# Designing a nanobody against a phage RNA 2'-phosphotransferase

The target is an RNA 2'-phosphotransferase, or possibly one domain of it, from unclassified Caudoviricetes.

Target sequence: MKLYHATDFDNLGKILAEGLKPSAGVIYLAESYEKALAFLSLRNVDTIVVLELEVDIEKCTESFDHNEKMFCSLFHFDTCRAWTYDKTIEVDDIDFSKARKYDRK

Starting nanobody, numbered sequentially along the chain: QVQLQESGGGLVQPGGSLRLSCAASGFTVSTYAMGWFRQAPGKEREFVAASTQEYGAINYADSVKGRFTISTDNAKNTVYLQMNSLNSGDTAVYYCAANKGLPSKLRRPSSYDYWGQGTQVTVSS

Computed backbone of the complex, before any changes:
Amino acid sequence: MKLYHATDFDNLGKILAEGLKPSAGVIYLAESYEKALAFLSLRNVDTIVVLELEVDIEKCTESFDHNEKMFCSLFHFDTCRAWTYDKTIEVDDIDFSKARKYDRK
Amino acid sequence: QVQLQESGGGLVQPGGSLRLSCAASGFTVSTYAMGWFRQAPGKEREFVAASTQEYGAINYADSVKGRFTISTDNAKNTVYLQMNSLNSGDTAVYYCAANKGLPSKLRRPSSYDYWGQGTQVTVSS
């Protein structure tokens, strides 16, 4: 299943070198590029990268840590579901040509 | 007219060192993903190291980590592979590779568009 992870663009070099490691125990994954971007857009991050990841959803845990109703209302989504993954996604499992950069102000 | 030319291969004793060079023309190495791959007789071409200068990242195959160092000289538009503590498992033809932008799979040969002719490294048994 294709899921999406947004992070500070400044982290991309470390991801290229070491893979995508859990932060505070988990990697947060979203339904789309836009929904992943939305989760990070409320933070003070100037440039965001969103990675497309092929994951086994059965190895993920659905997260209810966020206010889904608020995100759907604010960003005009019909759903805004999230998952956590608790292991490193290795560099070989990431298609970096699918990464999208977003400049935010 | 992208061109890559490897040099510096040769015969070396086990435990010895070699430095490979990859002179690039037709593009600027600092803006491309640069990689080293190798192919032993009867084997598939395998990943050795990659450098993505634009992102400040270097990635090594586990089998060479701690022994090999990829580096660049931007003024010479040249990529290097310093190989230390060589053993017989390092015997191969070594290839320099390049890709405009990030390759889809950083460690996969098929993700790199441009290739040199290769340089032979032989570690005597």

Structures and outcomes here are computed rather than measured, with each effect coming from a comparison of predicted interfaces.

## 1. What does Leu102Tyr do in CDR3?

Predicted affinity is far lower than for the starting design. The binder's Leu102 rests against the target's Leu16 and Phe96, whereas the mutant cannot be placed reliably on the target. Tyrosine is larger and carries a hydroxyl, so it may not fit among this design's neighbouring side chains.

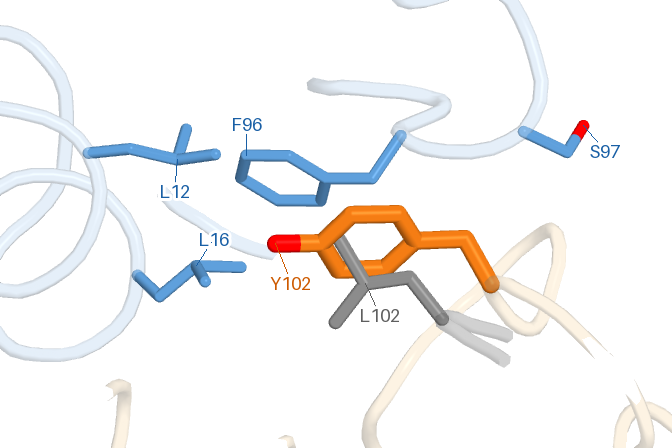
Leu102Tyr beside target Leu12, Leu16, Phe96 and Ser97, with the old side chain gray, the new one orange and the target's residues blue. These views use one predicted model apiece and draw its polar contacts as dashes; a bond that most other predictions lack is treated as absent in the text.

## 2. How does Ala57Gln fare in CDR2?

It lowers predicted affinity sharply. The binder's Ala57 lies against Gly13 and Leu16 on a target helix, and with glutamine no dependable binding mode emerges. A glycine lets a partner approach a helix closely, which probably leaves little room for a long polar side chain.

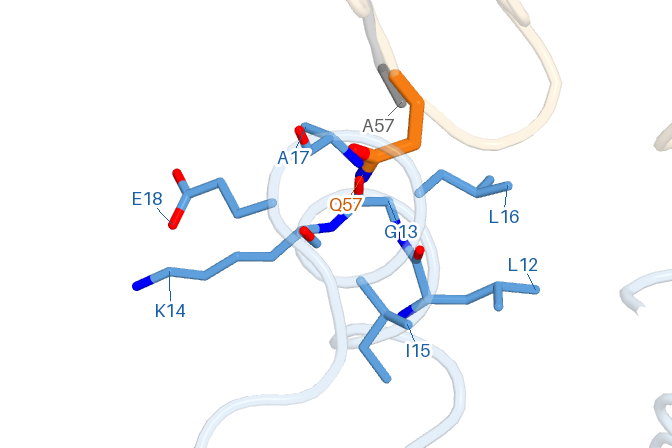
Ala57Gln, overlaid on the earlier design's pose, with the target stretch from Leu12 to Glu18.

## 3. What happens with Ile58Val, Asn59Ala and Arg107Trp together?

Predicted affinity is much lower, and the complex becomes uncertain. In the starting binder, Ile58 only grazes target Ala17, Asn59 hydrogen bonds to the backbone of target Leu16 and Ala17, and Arg107 leans on target Val91 while forming a salt bridge with Asp92. Alanine cannot make those hydrogen bonds, nor tryptophan the salt bridge, but their effects cannot be separated.

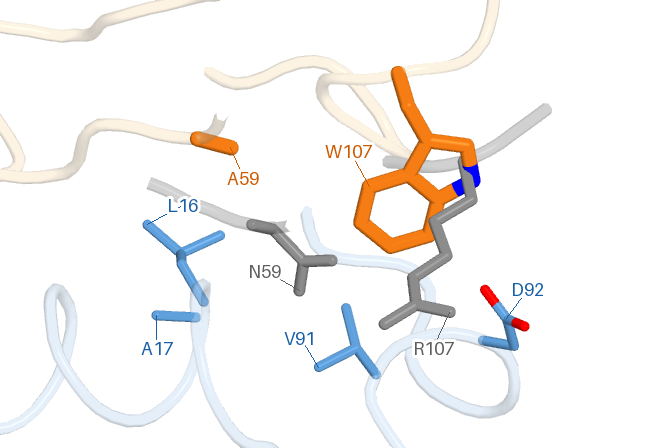
Arg107Trp and Asn59Ala with target Leu16, Ala17, Val91 and Asp92.

## 4. Can Tyr55Leu stand in for the aromatic ring?

The mutant has lower predicted affinity. Both side chains at this CDR2 position touch the target's Phe9, Leu12 and Leu16, so the contacts alone do not explain the drop. In this setting, the flat ring may cover the hydrophobic patch more snugly than a branched leucine.

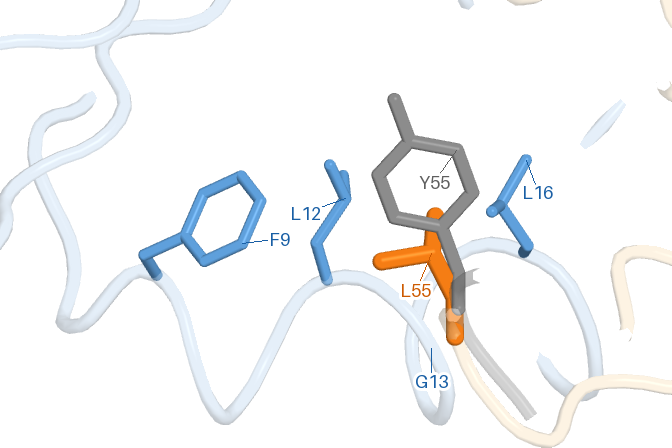
Tyr55Leu with target Phe9, Leu12, Gly13 and Leu16.

## 5. What comes of Pro103Tyr?

Predicted affinity falls a long way. The binder's Pro103 only brushes the target's Phe96 and Ser97, yet the mutant has no convincing placement. Proline restricts the backbone, so it may matter by shaping CDR3 for the residues on either side.

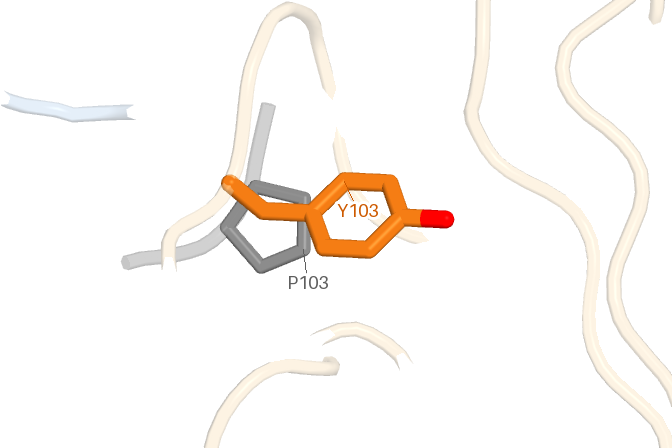
Pro103Tyr, with no target residue close enough to be drawn.

## 6. What about Asn59Val, Pro103Tyr and Lys105Arg combined?

Again predicted affinity is far lower, with no trustworthy complex. Valine cannot replace the hydrogen bonds of the binder's Asn59, and Pro103Tyr is already damaging alone. The binder's Lys105 hydrogen bonds to the backbone of target Asp92, but this mutant says little about what arginine does there.

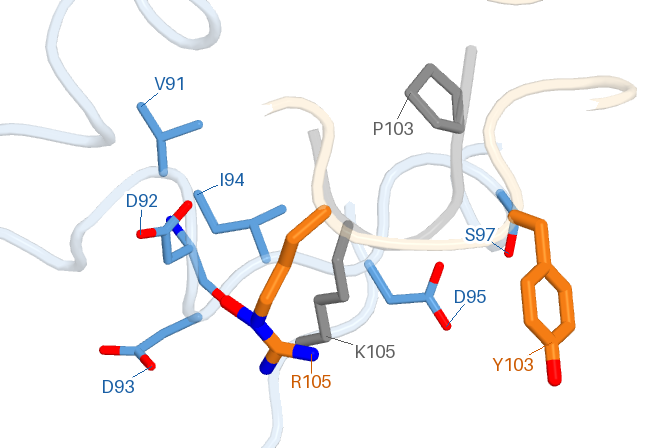
Lys105Arg and Pro103Tyr with target residues Val91 to Asp95 and Ser97.

## 7. How do Tyr55Phe, Pro103Thr and Arg107Lys play out?

Together they give much lower predicted affinity and an unresolved binding mode. Phenylalanine keeps the ring that meets target Phe9, Leu12 and Leu16, and lysine keeps the charge that pairs with target Asp92. Losing the binder's proline is the least conservative change and a plausible cause, though it is not isolated here.

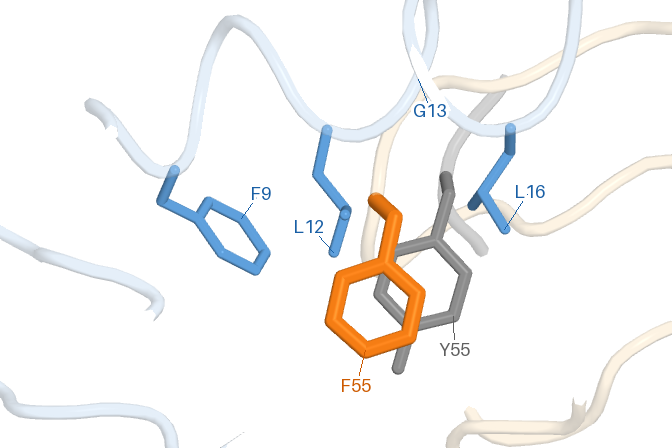
Tyr55Phe near target Phe9, Leu12, Gly13 and Leu16.

## 8. Where do Asn59Trp, Leu102Arg and Pro103Ala lead?

They lead to far lower predicted affinity, and the nanobody finds no clear position. A bulky ring replaces the amide that bonds to the target backbone, a charge replaces the leucine facing target Leu16 and Phe96, and CDR3 loses its proline. Any of these could be responsible.

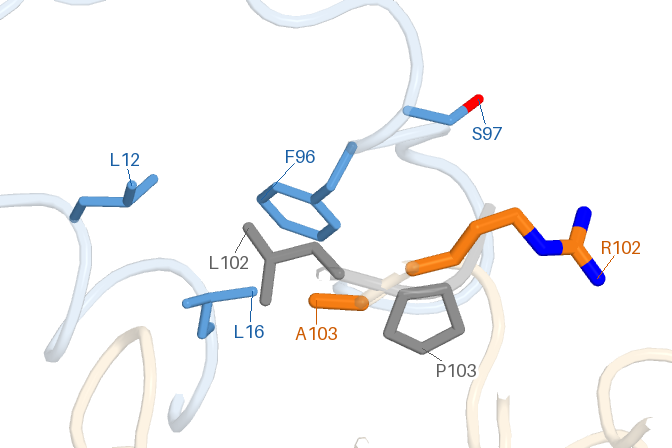
Leu102Arg and Pro103Ala with target Leu12, Leu16, Phe96 and Ser97.

## 9. What does Lys105Arg do alone?

Predicted affinity is higher, and this mutant replaces the starting design as the running best. Arginine keeps the hydrogen bond to the backbone of target Asp92, settles against target Ile94 and Asp95, and forms a salt bridge with Asp95. Its broad, positively charged tip seems well suited to this acidic loop. The loss in mutant 6 therefore probably comes from the other substitutions.

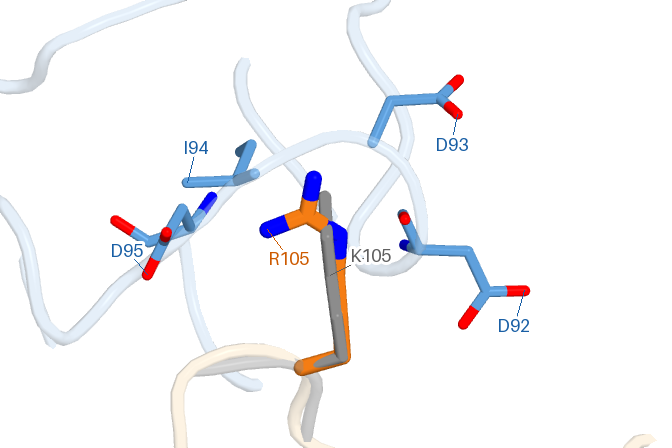
Lys105Arg beside target Asp92, Asp93, Ile94 and Asp95.

## 10. How does CDR3 take Leu102Phe, Ser104Ala and Leu106Trp?

Predicted affinity is much lower than for the running best. The binder's Phe102 keeps target Phe96 but trades Leu16 for Leu12 and Ala99, while Ala104 preserves serine's backbone hydrogen bond with target Phe96.

The binder's Leu106 touches target Leu16 and Val91. Tryptophan stays on Leu16 and hydrogen bonds to its backbone, but gives up Val91, and the binder's Arg105 loses target Ile94. The added bulk may pull CDR3 away from that end of the site.

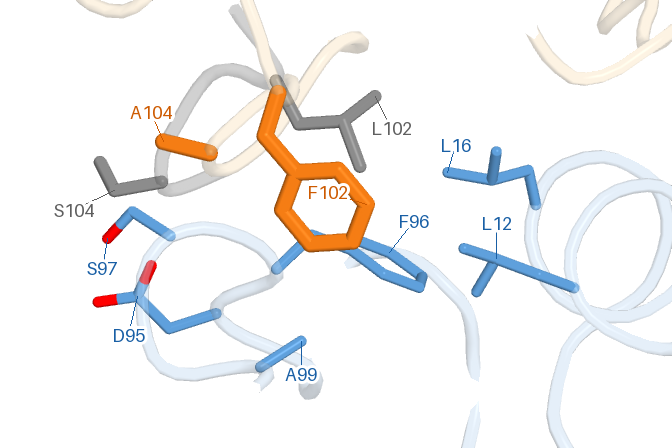
Leu102Phe and Ser104Ala with target Leu12, Leu16, Asp95, Phe96, Ser97 and Ala99.

## 11. What follows from Thr52Val, Asn59Tyr and Arg105Ser?

The result is far lower predicted affinity, without a reliable structure of the complex. The binder's Thr52 has only a glancing contact with target Leu16. The likelier costs are losing Asn59's amide and shortening Arg105 to a serine, which can neither reach as far along the target's acidic loop nor offset its charge.

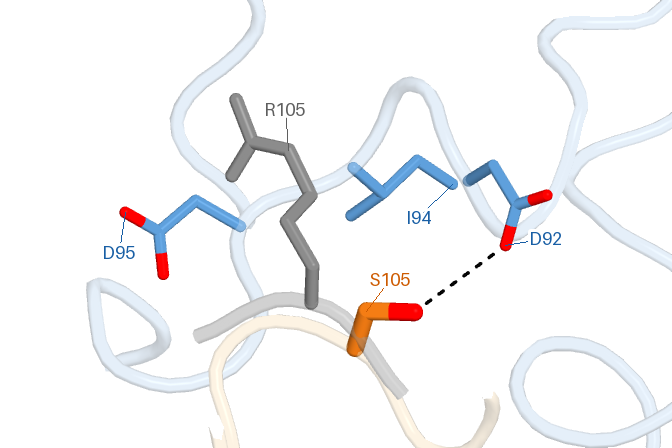
Arg105Ser with target Asp92, Ile94 and Asp95.

## 12. What is the effect of Tyr55Phe, Ser104Asp and Arg105Asp?

Predicted affinity drops steeply, and the placement is uncertain. Binder position 55 loses only a hydroxyl, but positions 104 and 105, which bond to the backbone of target Phe96 and Asp92, both turn negative. Repulsion from the target's Asp92 and Asp95 is a reasonable explanation, though no substitution is tested separately.

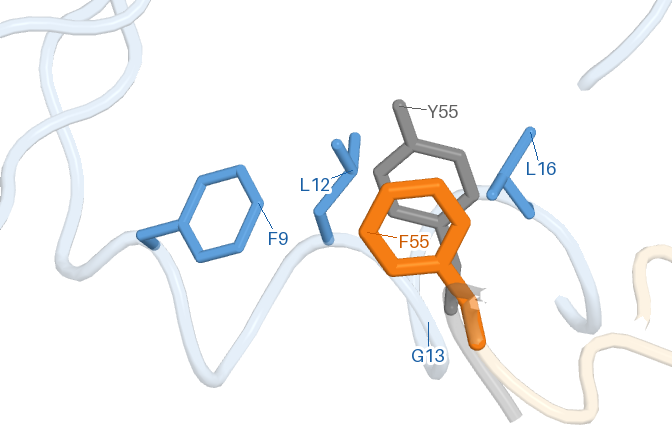
Tyr55Phe, overlaid on the earlier design's pose, with target Phe9, Leu12, Gly13 and Leu16.

## 13. Does Ile58Val matter by itself?

Yes: predicted affinity is higher, and the mutant becomes the running best, keeping Arg105. Both isoleucine and valine merely skim the target's Ala17, so the contacts do not account for the gain. The result does suggest that Ile58Val is not what harms mutant 3.

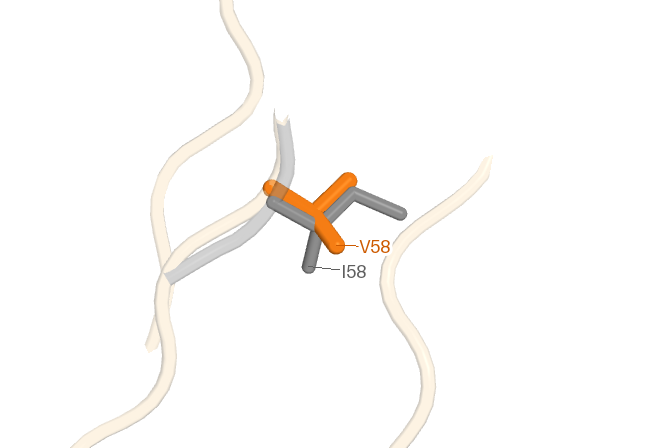
Ile58Val, with no target residue near enough to be shown.

## 14. What do Tyr55Ser, Gly56Asn and Leu102Tyr do as a set?

They raise predicted affinity, and all three join Val58 and Arg105 in the new running best. The binder's Ser55 keeps target Leu12 but releases Phe9 and Leu16. Asn56 lightly touches target Gly13, where glycine has no steady contact, and Tyr102 adds target Leu12 to Leu16 and Phe96.

Unchanged binder residues benefit too. Glu54 now lies against target Phe9 and forms a salt bridge with Lys101, while Pro103 gains a backbone hydrogen bond with target Ser97.

Leu102Tyr is very costly in mutant 1, so context matters. Positions 55 and 102 face the same patch, and shrinking one may make room for a ring at the other, although no single substitution can take the credit.

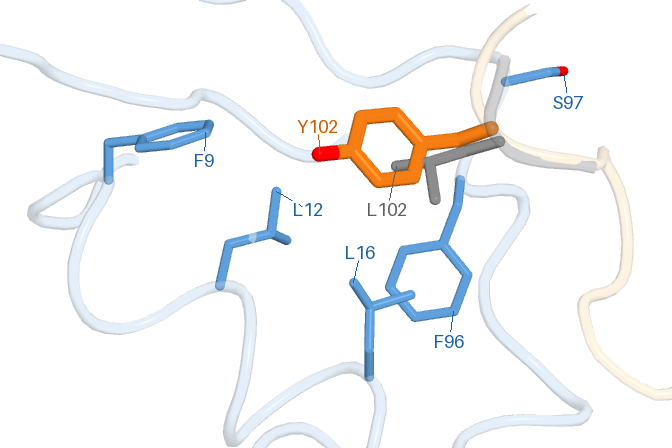
Leu102Tyr with target Phe9, Leu12, Leu16, Phe96 and Ser97.

## 15. How does Leu106Tyr compare?

Its predicted affinity is far lower. Tyrosine keeps target Leu16 but exchanges Val91 for Phe96. The binder's Tyr102 loses target Leu16, and a new hydrogen bond from Arg105 to the backbone of target Ile94 does not compensate. As in mutant 10, a large ring at position 106 misses Val91, suggesting that this spot is sized for leucine.

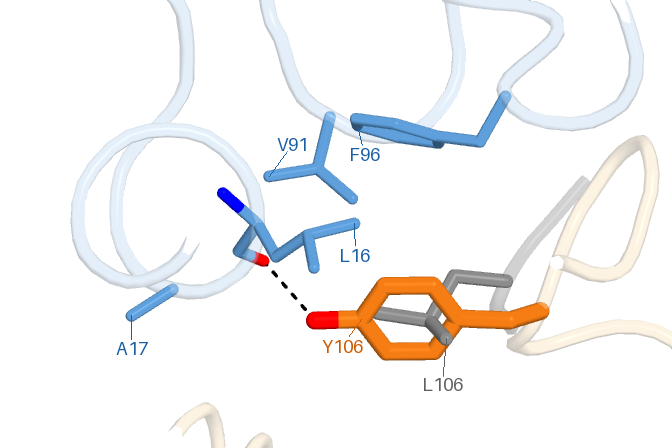
Leu106Tyr among target Leu16, Ala17, Val91 and Phe96.

## 16. What does Val58Thr change?

Predicted affinity is about the same, and the running best keeps valine. Threonine has a similar shape and the same marginal contact with target Ala17. Its hydroxyl apparently neither helps nor hurts at this edge of the interface.

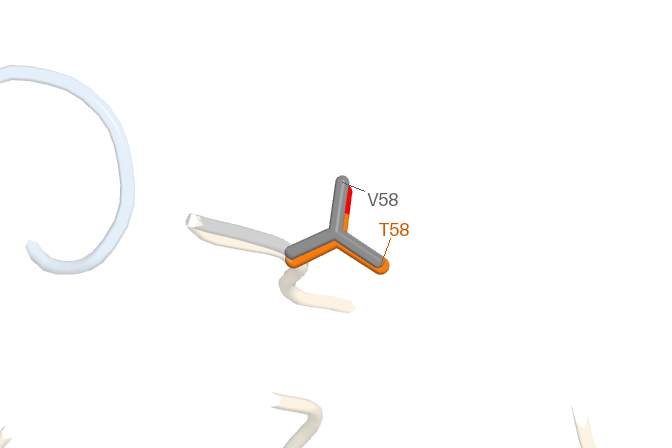
Val58Thr, with no target residue within drawing range.

## 17. What happens on substituting Glu54Ile?

Predicted affinity is much lower. Glutamate lies along target Phe9 and pairs with target Lys101, whereas isoleucine only grazes Phe9 and cannot form a salt bridge. The binder's Leu106 also loses target Leu16. Even beside an aromatic ring, reach and charge appear to count for more here than hydrophobicity.

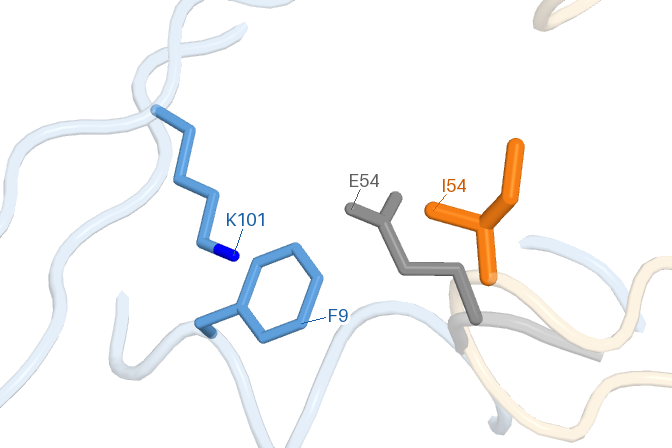
Glu54Ile with target Phe9 and Lys101.

## 18. How do Ser55Thr, Asn59Asp and Arg105Gly turn out?

Predicted affinity ends up far lower, with no credible binding mode. Threonine adds a methyl near target Leu12, and aspartate cannot donate hydrogen bonds as the binder's Asn59 can. Glycine removes the side chain that bonds to target Asp92's backbone and rests on Ile94 and Asp95. The last two changes look more serious, but their shares are unknown.

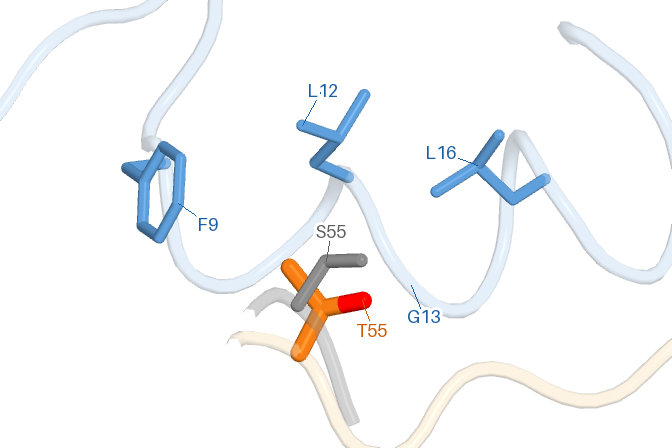
Ser55Thr, overlaid on the earlier design's pose, with target Phe9, Leu12, Gly13 and Leu16.

## 19. What does Ala57Gly do?

It leaves predicted affinity essentially unchanged, so alanine stays. Glycine has looser contact with target Gly13 and Leu16, but the binder's Thr52 now meets Leu16, and Glu54 reaches Leu12 and Gly13. Meanwhile Glu54 loses its salt bridge with target Lys101, Ser55 leaves target Leu12, and Tyr102 leaves target Leu16. These gains and losses seem to cancel.

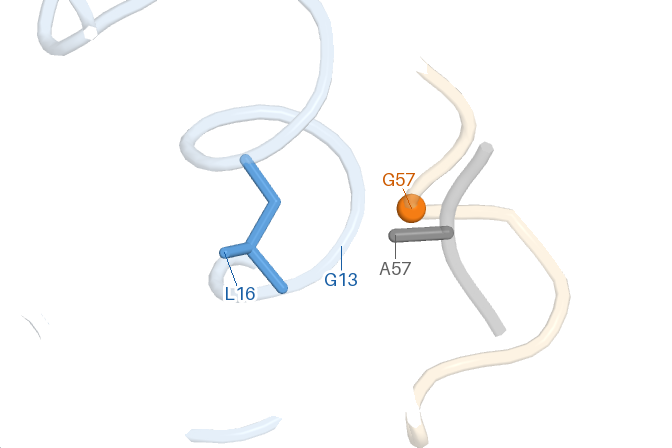
Ala57Gly with target Gly13 and Leu16.

## What does this target want from a binder?

The best design overall is mutant 14, carrying Tyr55Ser, Gly56Asn, Ile58Val, Leu102Tyr and Lys105Arg. Its interface is modelled with confidence, and its predicted affinity is far higher than the starting design's.

Final sequence: QVQLQESGGGLVQPGGSLRLSCAASGFTVSTYAMGWFRQAPGKEREFVAASTQESNAVNYADSVKGRFTISTDNAKNTVYLQMNSLNSGDTAVYYCAANKGYPSRLRRPSSYDYWGQGTQVTVSS

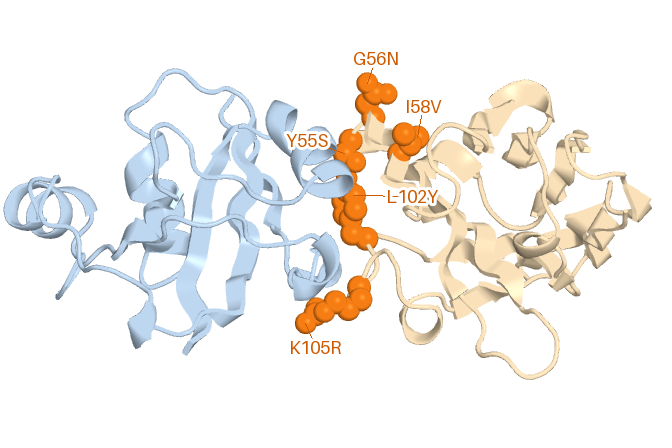
The whole final complex, with the target pale blue, the binder pale orange and side chains that differ from the start as orange spheres.

The predictions favor carefully sized side chains over the target's hydrophobic Leu12, Leu16, Val91 and Phe96. That means leucine at binder position 106, alanine or glycine at 57, and tyrosine at 102 when accompanied by Ser55 and Asn56. Valine or threonine serves at 58.

Around that patch, they favor complementary charges. The binder's Glu54 pairs with target Lys101, and Arg107 with target Asp92. Arg105 follows the target's acidic loop, although its salt bridge with Asp95 is not seen in the final model.

The target's backbone offers further anchors, through the binder's Asn59 side chain and the main chain of Pro103 and Ser104. Every mutant replacing Asn59, Pro103 or Arg107 has far lower predicted affinity, though of these only Pro103 is changed alone.

The predictions argue against a long side chain at binder position 57, large rings at 103 or 106, and giving up the charge at 54. More tentatively, they discourage acidic residues at 104 and 105, short ones at 105, and tyrosines at both 55 and 102.